# Designing a minibinder against spermidine N(1)-acetyltransferase

A histidine sits on one helix of spermidine N(1)-acetyltransferase, with greasy side chains and arginines for neighbors and acidic residues farther across the site. We follow a 64-residue minibinder against this mixed surface.

Target: MDAPAVDVSALTDVATLTTPRLRLEPLGIAHIDGVWEGLFDEESIRLTGTRQAFTREAVMRHLESVGVRDDRADWAIIDLATEEYVGEIVLNELEVDDASMNFRIALNPGRLGRGYGTEATHAVLDHAFDRIRLHRVSLDVFSFNPRAQRSYEKAGFRYEGRQRHTLFWDGEWVDSILMSVLSTDERPAH

Starting binder: MTKQQRKRRELAAFFRAGFELMREIVENGIEISPEVREILQEIGDRAFTHAIDHPEYPFVFVEL

Structure prediction before any mutation:
């Protein structure tokens, strides 16, 4: 069986995706305020193991540059009802010969627990397998973030392993949980 | 350590060294050609994105 041929054009020209409550539109400079707000939330900092100090200029340059890359797709998640920024969702670390990418999602303060993460993840996985033609999407999540792990499970990610003590945070050792979903997996209806 | 995790660490080390070099350029007033400046700015842009993607591997940013 041959590996799927990755369609890099879907990464160069990132499509807007729509779900019942959300619009996932290409991430760019227009989203700077939402991205900036999310970087300084204390719970988000903990859940991602963030040790990096950011400047607004660095974030602006990041947002200006991601749209011209052909090895990633970055979306802003927008609430259709309010037009408010909910967070961002990303496919990165393309391995074209293996038809695989890494997955990341970050929701801003006050947006957790409403199913937005699972809803956006379903849309991105459909797109990843149908349009980009990936075979594998993977992620790692820290063990103190069981909400995210559960959300990934609801979207069809499967447990692959647990790496012990990959992060030391606030006096505690934290594990990394590895998960993935394959194009051939049966995923929950959405 | 997965292959992806190793690559993340290696890229972080590369970007750290690159920013140290950029710091030397700025601090010593070293003139660089437009072509070299463009290359260094592209490396810097990728480093900013890497820091967003993997904030557990920090480095100090430098701007030319």
């Amino acid at each position: 069986m041959d590996a799927p041929a990755v369609d890099v054009s879907a990464l160069t020209d990132v499509a807007t995706l729509t779900t019942p409550r959300l619009r996932l539109e290409p991430l760019g400079i227009a989203h700077i305020d939402g991205v900036w707000e999310g970087l300084f939330d204390e719970e988000s900092i903990r859940l991602t193991g963030t040790r990096q100090a950011f400047t607004r200029e660095a974030v602006m340059r990041h947002l200006e540059s991601v749209g011209v890359r052909d090895d990633r797709a970055d979306w802003a998640i927008i609430d259709l009802a309010t037009e408010e920024y909910v967070g961002e969702i990303v496919l990165n670390e393309l391995e074209v010969d293996d038809a695989s990418m890494n997955f990341r999602i970050a929701l801003n303060p006050g947006r957790l627990g409403r199913g937005y993460g699972t809803e956006a993840t379903h849309a991105v996985l459909d797109h990843a397998f149908d349009r980009i033609r990936l075979h594998r999407v993977s992620l790692d999540v820290f063990s103190f973030n069981p909400r995210a792990q559960r959300s990934y499970e609801k979207a069809g990610f499967r447990y692959e392993g647990r790496q012990r003590h990959t992060l030391f945070w606030d006096g505690e050792w934290v594990d990394s949980i590895l998960m993935s979903v394959l194009s051939t997996d049966e995923r929950p209806a959405h | 350590m997965t292959k992806q995790q190793r690559k993340r660490r290696e890229l972080a080390a590369f970007f750290r060294a690159g920013f140290e070099l950029m710091r030397e350029i700025v601090e010593n007033g070293i003139e660089i050609s437009p072509e070299v400046r463009e290359i260094l700015q592209e490396i810097g842009d990728r480093a900013f994105t890497h820091a967003i993607d993997h904030p557990e591997y920090p480095f100090v940013f430098v701007e030319l």

That histidine is the target's H62. The binder's second helix lies against it, while the first reaches the target's E93, E95 and D140. Each variant is made from the incumbent, the best design so far, and compared with it. Structures and binding effects alike are a model's estimates, and none has been measured.

## F19E

The binder's F19, in helix 1, has no steady target contact. If F19E is introduced, the predicted verdict for binding is improvement, and E19 is carried forward.

E19 makes no steady contact either, so the effect is presumably indirect. Elsewhere, the binder's F48 gains packing against the target's V59 and H62, and its E56 meets the target's F142, while some contacts with the target's Q52 and F54 lapse.

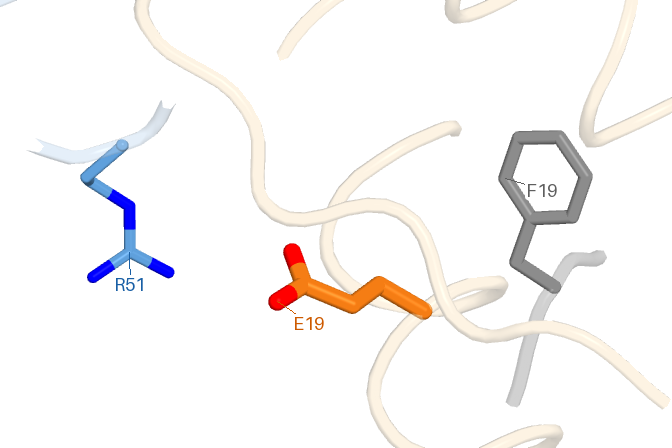
F19E near the target's R51, with the old side chain gray, the new one orange and target residues blue. In every panel, a dashed line is a polar contact in that particular model; the text counts only contacts that most of the models share.

## Q5P+R8W+E19D+D53Y

The binder's Q5 hydrogen-bonds to the target's Q163, and E19 has no steady partner. R8 forms salt bridges with the target's E93 and D140, and D53 with its R72 and R104. By the model's reckoning, this variant is a far weaker binder than the incumbent.

No reliable pose emerges. Lost salt bridges and a proline within a helix are both plausible causes, but cannot be separated here.

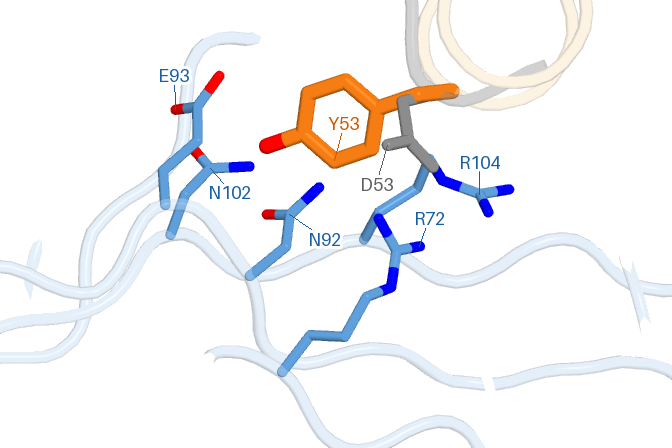
D53Y, laid onto the earlier pose, with the target's R72, N92 and R104.

## M1N+R46Q+D53Q+V60W

The binder's M1 and V60 graze the target's Q163 and R51, respectively. R46 lies near the target's R69, and D53 pairs with two target arginines. For this variant, the computed affinity declines sharply.

The model cannot place it with confidence. Removing D53's charge is a suspect, though three other substitutions accompany it.

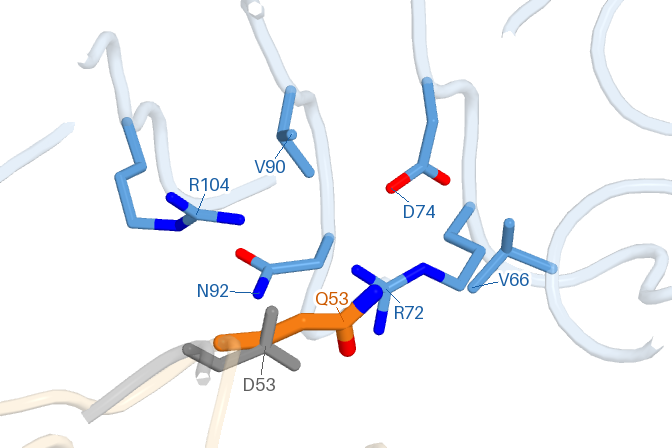
D53Q, laid onto the earlier pose, with the target's R72, N92 and R104.

## Q4R+M22K+S33P+E42R

The binder's Q4, in helix 1, hydrogen-bonds to the target's S138; the other three lack steady contacts. Together these substitutions boost predicted affinity, and all four enter the incumbent.

R4 keeps the bond to S138, adds one to the target's S100 and packs against its N102. It also engages the target's E93 through packing, a salt bridge and a backbone hydrogen bond. A long cation seems suited to this acidic patch, although K22, P33 and R42 may contribute without steady contacts.

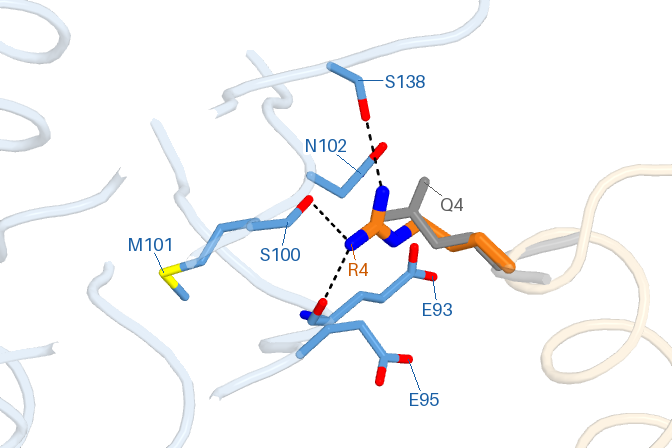
Q4R with the target's E93, S100, N102 and S138.

## D53Q

The binder's D53, at the end of helix 2, bridges the target's R72 and R104 and hydrogen-bonds to its N92. The D53Q variant loses much of its predicted affinity.

This substitution alone leaves no dependable pose. Glutamine can hydrogen-bond, but it is longer and neutral, so the arginines probably need a compact counter-charge. That could also account for both earlier variants that replace D53.

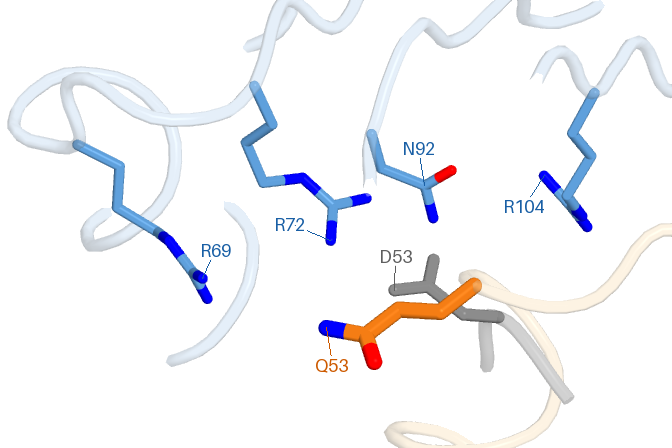
D53Q with the target's R69, R72, N92 and R104.

## D45Q

The binder's D45, in helix 2, packs against the target's R61 and forms a salt bridge with it. If D45Q is introduced, the predicted verdict is severe impairment.

The binder's placement becomes uncertain. This ion pair likely helps anchor the helix, though the substitution changes length as well as charge.

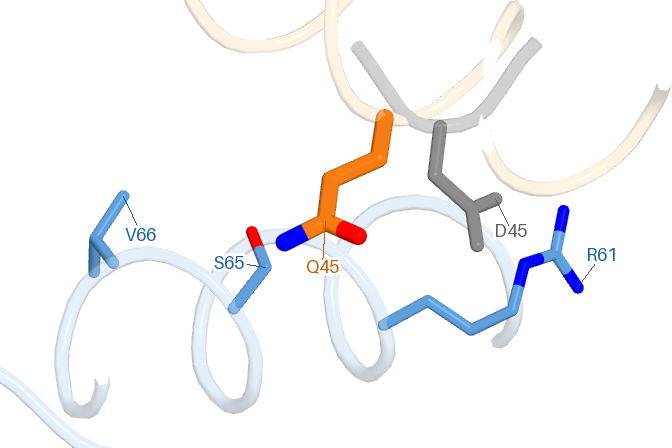
D45Q, laid onto the earlier pose, with the target's R61, S65 and V66.

## F48N

The binder's F48, in helix 2, nestles among the target's F54, A58, V59 and H62. By the model's reckoning, F48N is a far weaker binder than the incumbent.

N48 retains only A58, and the pose shifts. The binder's R4 gives up its bonds to the target's E93 and S100 and pairs with D140 instead. A small polar amide apparently cannot replace a ring on this largely hydrophobic surface.

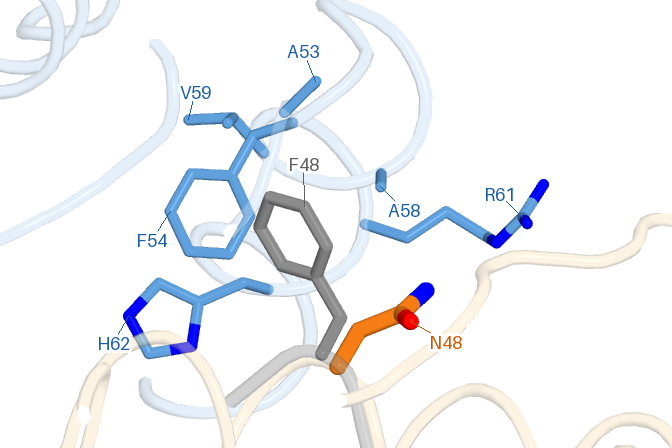
F48N with the target's F54, A58, V59 and H62.

## R4Y

The binder's R4 bonds to the target's E93, S100 and S138. For the R4Y variant, the modelled affinity declines.

Y4 packs against the target's E93 and E95 and still hydrogen-bonds to S100, but loses the salt bridge and the other hydrogen bonds. Bulk seems a poor replacement for arginine's charge and multiple donors.

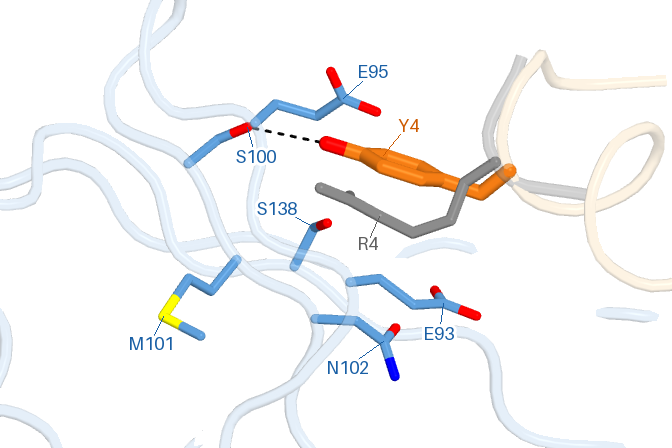
R4Y with the target's E93, E95, S100 and S138.

## H50F

The binder's H50, in helix 2, has no steady partner on the target. The H50F substitution boosts predicted affinity and joins the incumbent.

F50 has no steady partner either, so the contacts do not explain the gain. Better packing within the binder is one possibility.

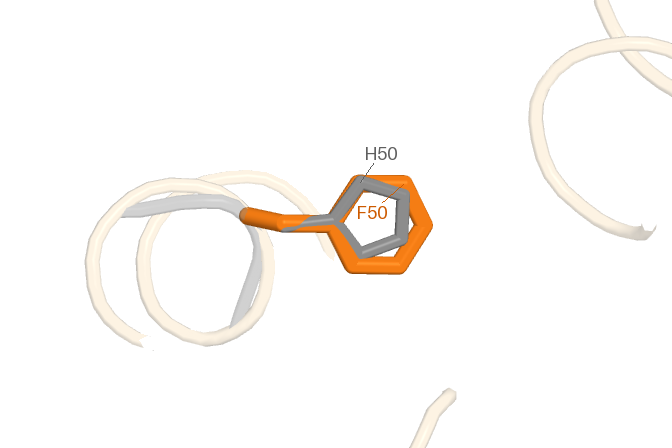
H50F, with no target residue close enough to draw.

## R46Q

The binder's R46, in helix 2, rests against the target's R69, bringing like charges together. The R46Q variant keeps about the same predicted affinity, and the incumbent stays.

Q46 has no steady target contact. Relief from repulsion may offset lost packing, or neither may matter much.

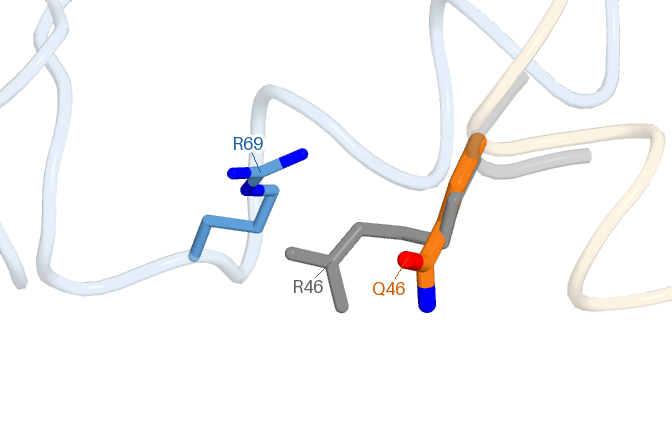
R46Q with the target's R69.

## P55F

The binder's P55, in the loop after helix 2, only brushes the target's Q52. If P55F is introduced, the predicted verdict is severe impairment.

The model finds no convincing pose. So slight a contact hardly explains this; proline may shape the loop, or phenylalanine may not fit.

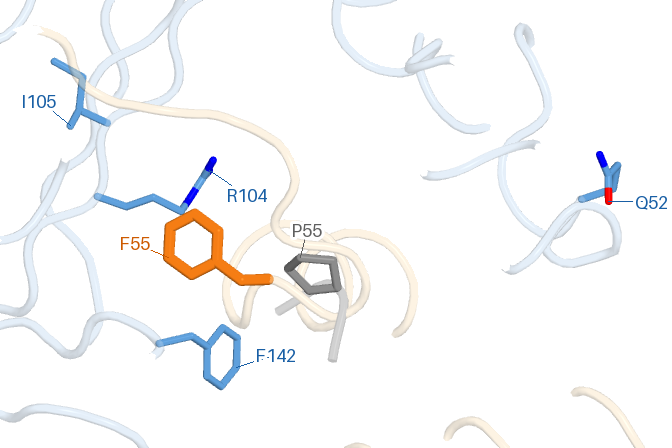
P55F with the target's Q52, R104, I105 and F142.

## R4Q+R42D+T49E+I52Y

The binder's R4 engages the target's E93, and R42 has no steady partner. In helix 2, T49 and I52 pack against the target's H62, with T49 also hydrogen-bonding to it. By the model's reckoning, this variant is a weaker binder than the incumbent.

Q4 keeps only the bond to the target's S138. E49 trades its hydrogen bond for salt bridges with the target's R69 and R72, while Y52 reaches the target's V35 and L39 and hydrogen-bonds to its E88. New contacts thus guarantee nothing. Losing R4 may outweigh them, consistent with R4Y, but no substitution is isolated.

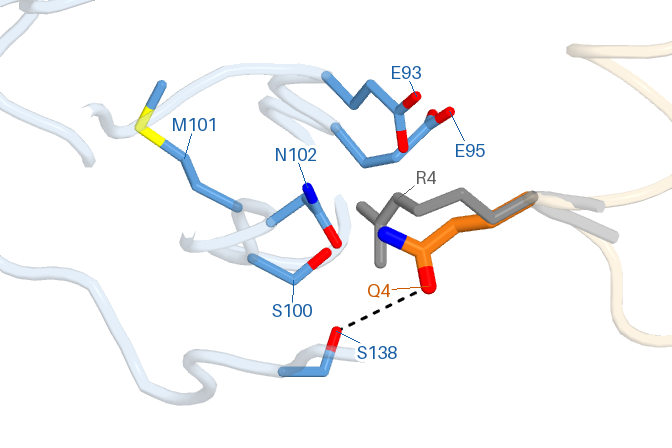
R4Q with the target's E93, S100, N102 and S138.

## F61W

The binder's F61, in the terminal loop, skims the target's Q52. For the F61W variant, the computed affinity holds roughly steady, and the incumbent is retained.

W61 makes the same glancing contact, so the larger ring seems to add little.

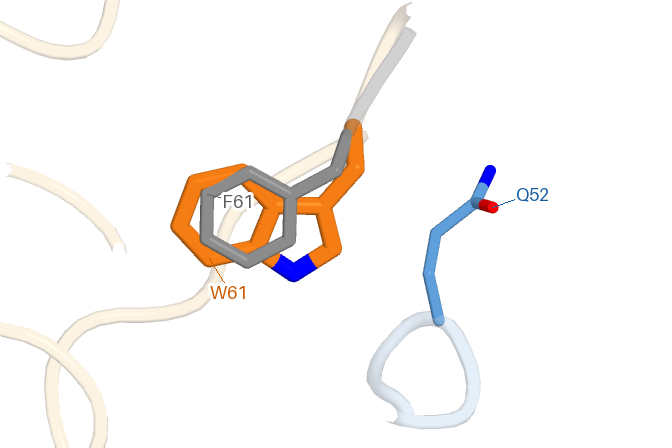
F61W with the target's Q52.

## Q5S+Q41E+A51E+P55G

The binder's Q5 hydrogen-bonds to the target's Q163. Q41 lightly touches the target's R61, as A51 and P55 do its Q52. These substitutions greatly compromise predicted affinity.

No trustworthy pose results. Since both bulky phenylalanine and tiny glycine at position 55 accompany large losses, proline's rigidity may matter, but the other substitutions could be responsible here.

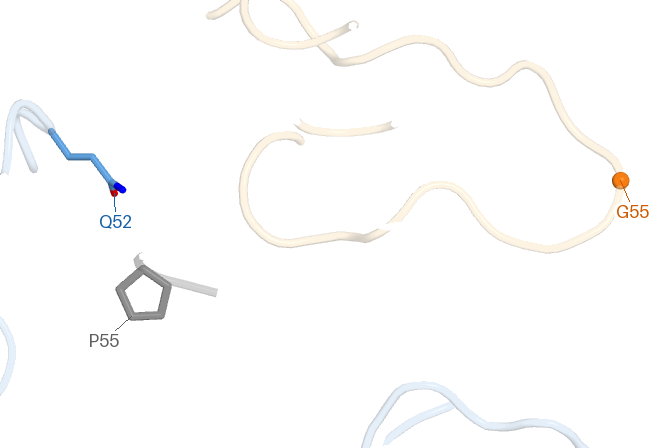
P55G, laid onto the earlier pose, with the target's Q52.

## D45N

The binder's D45 pairs with the target's R61. The D45N variant loses much of its predicted affinity.

The pose shifts, leaving N45 without a steady contact. Asparagine nearly matches aspartate in shape, so this result and D45Q together point to charge as the likely requirement.

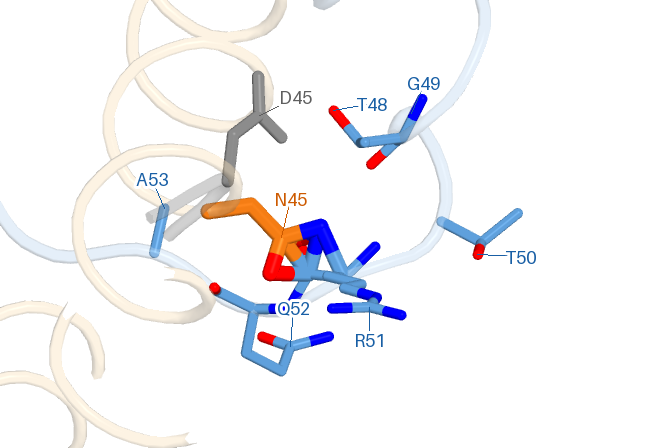
D45N, with the old binder laid onto the new pose, near the target's T50, R51 and Q52.

## What the target wants

The best design carries F19E+Q4R+M22K+S33P+E42R+H50F. It is predicted to bind far better than the start, with a confidently modelled interface.

Final binder: MTKRQRKRRELAAFFRAGEELKREIVENGIEIPPEVREILQRIGDRAFTFAIDHPEYPFVFVEL

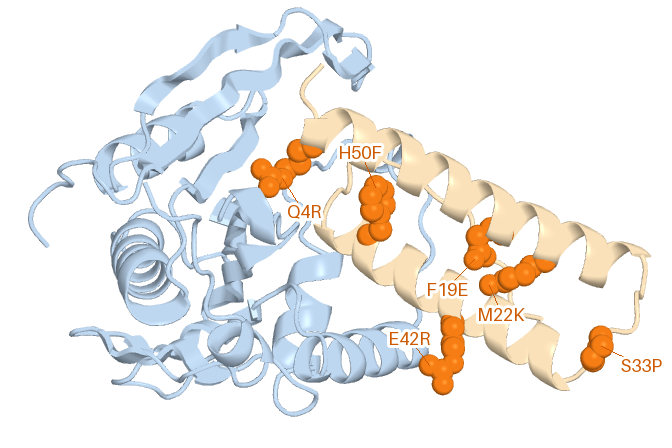
The final complex, with the target pale blue, the binder pale orange and side chains that differ from the start as orange spheres.

The predictions favor opposite charges on the binder's two helices. Helix 1 offers cations to the target's acidic patch: R4 and R8 to E93, and K3 and K7 to E95, though only position 4 is probed alone. Helix 2 offers aspartates, D45 to the target's R61 and D53 to its R72 and R104. Between them, binder position 48 favors a large hydrophobic ring against the target's F54, A58, V59 and H62, supported by the binder's T49 and I52.

The predictions also favor keeping the binder's P55, along with E19 and F50 away from the contact surface, while positions 46 and 61 tolerate the replacements tried. They argue against neutral amides at 45 or 53, a small polar residue at 48, and giving up arginine at 4.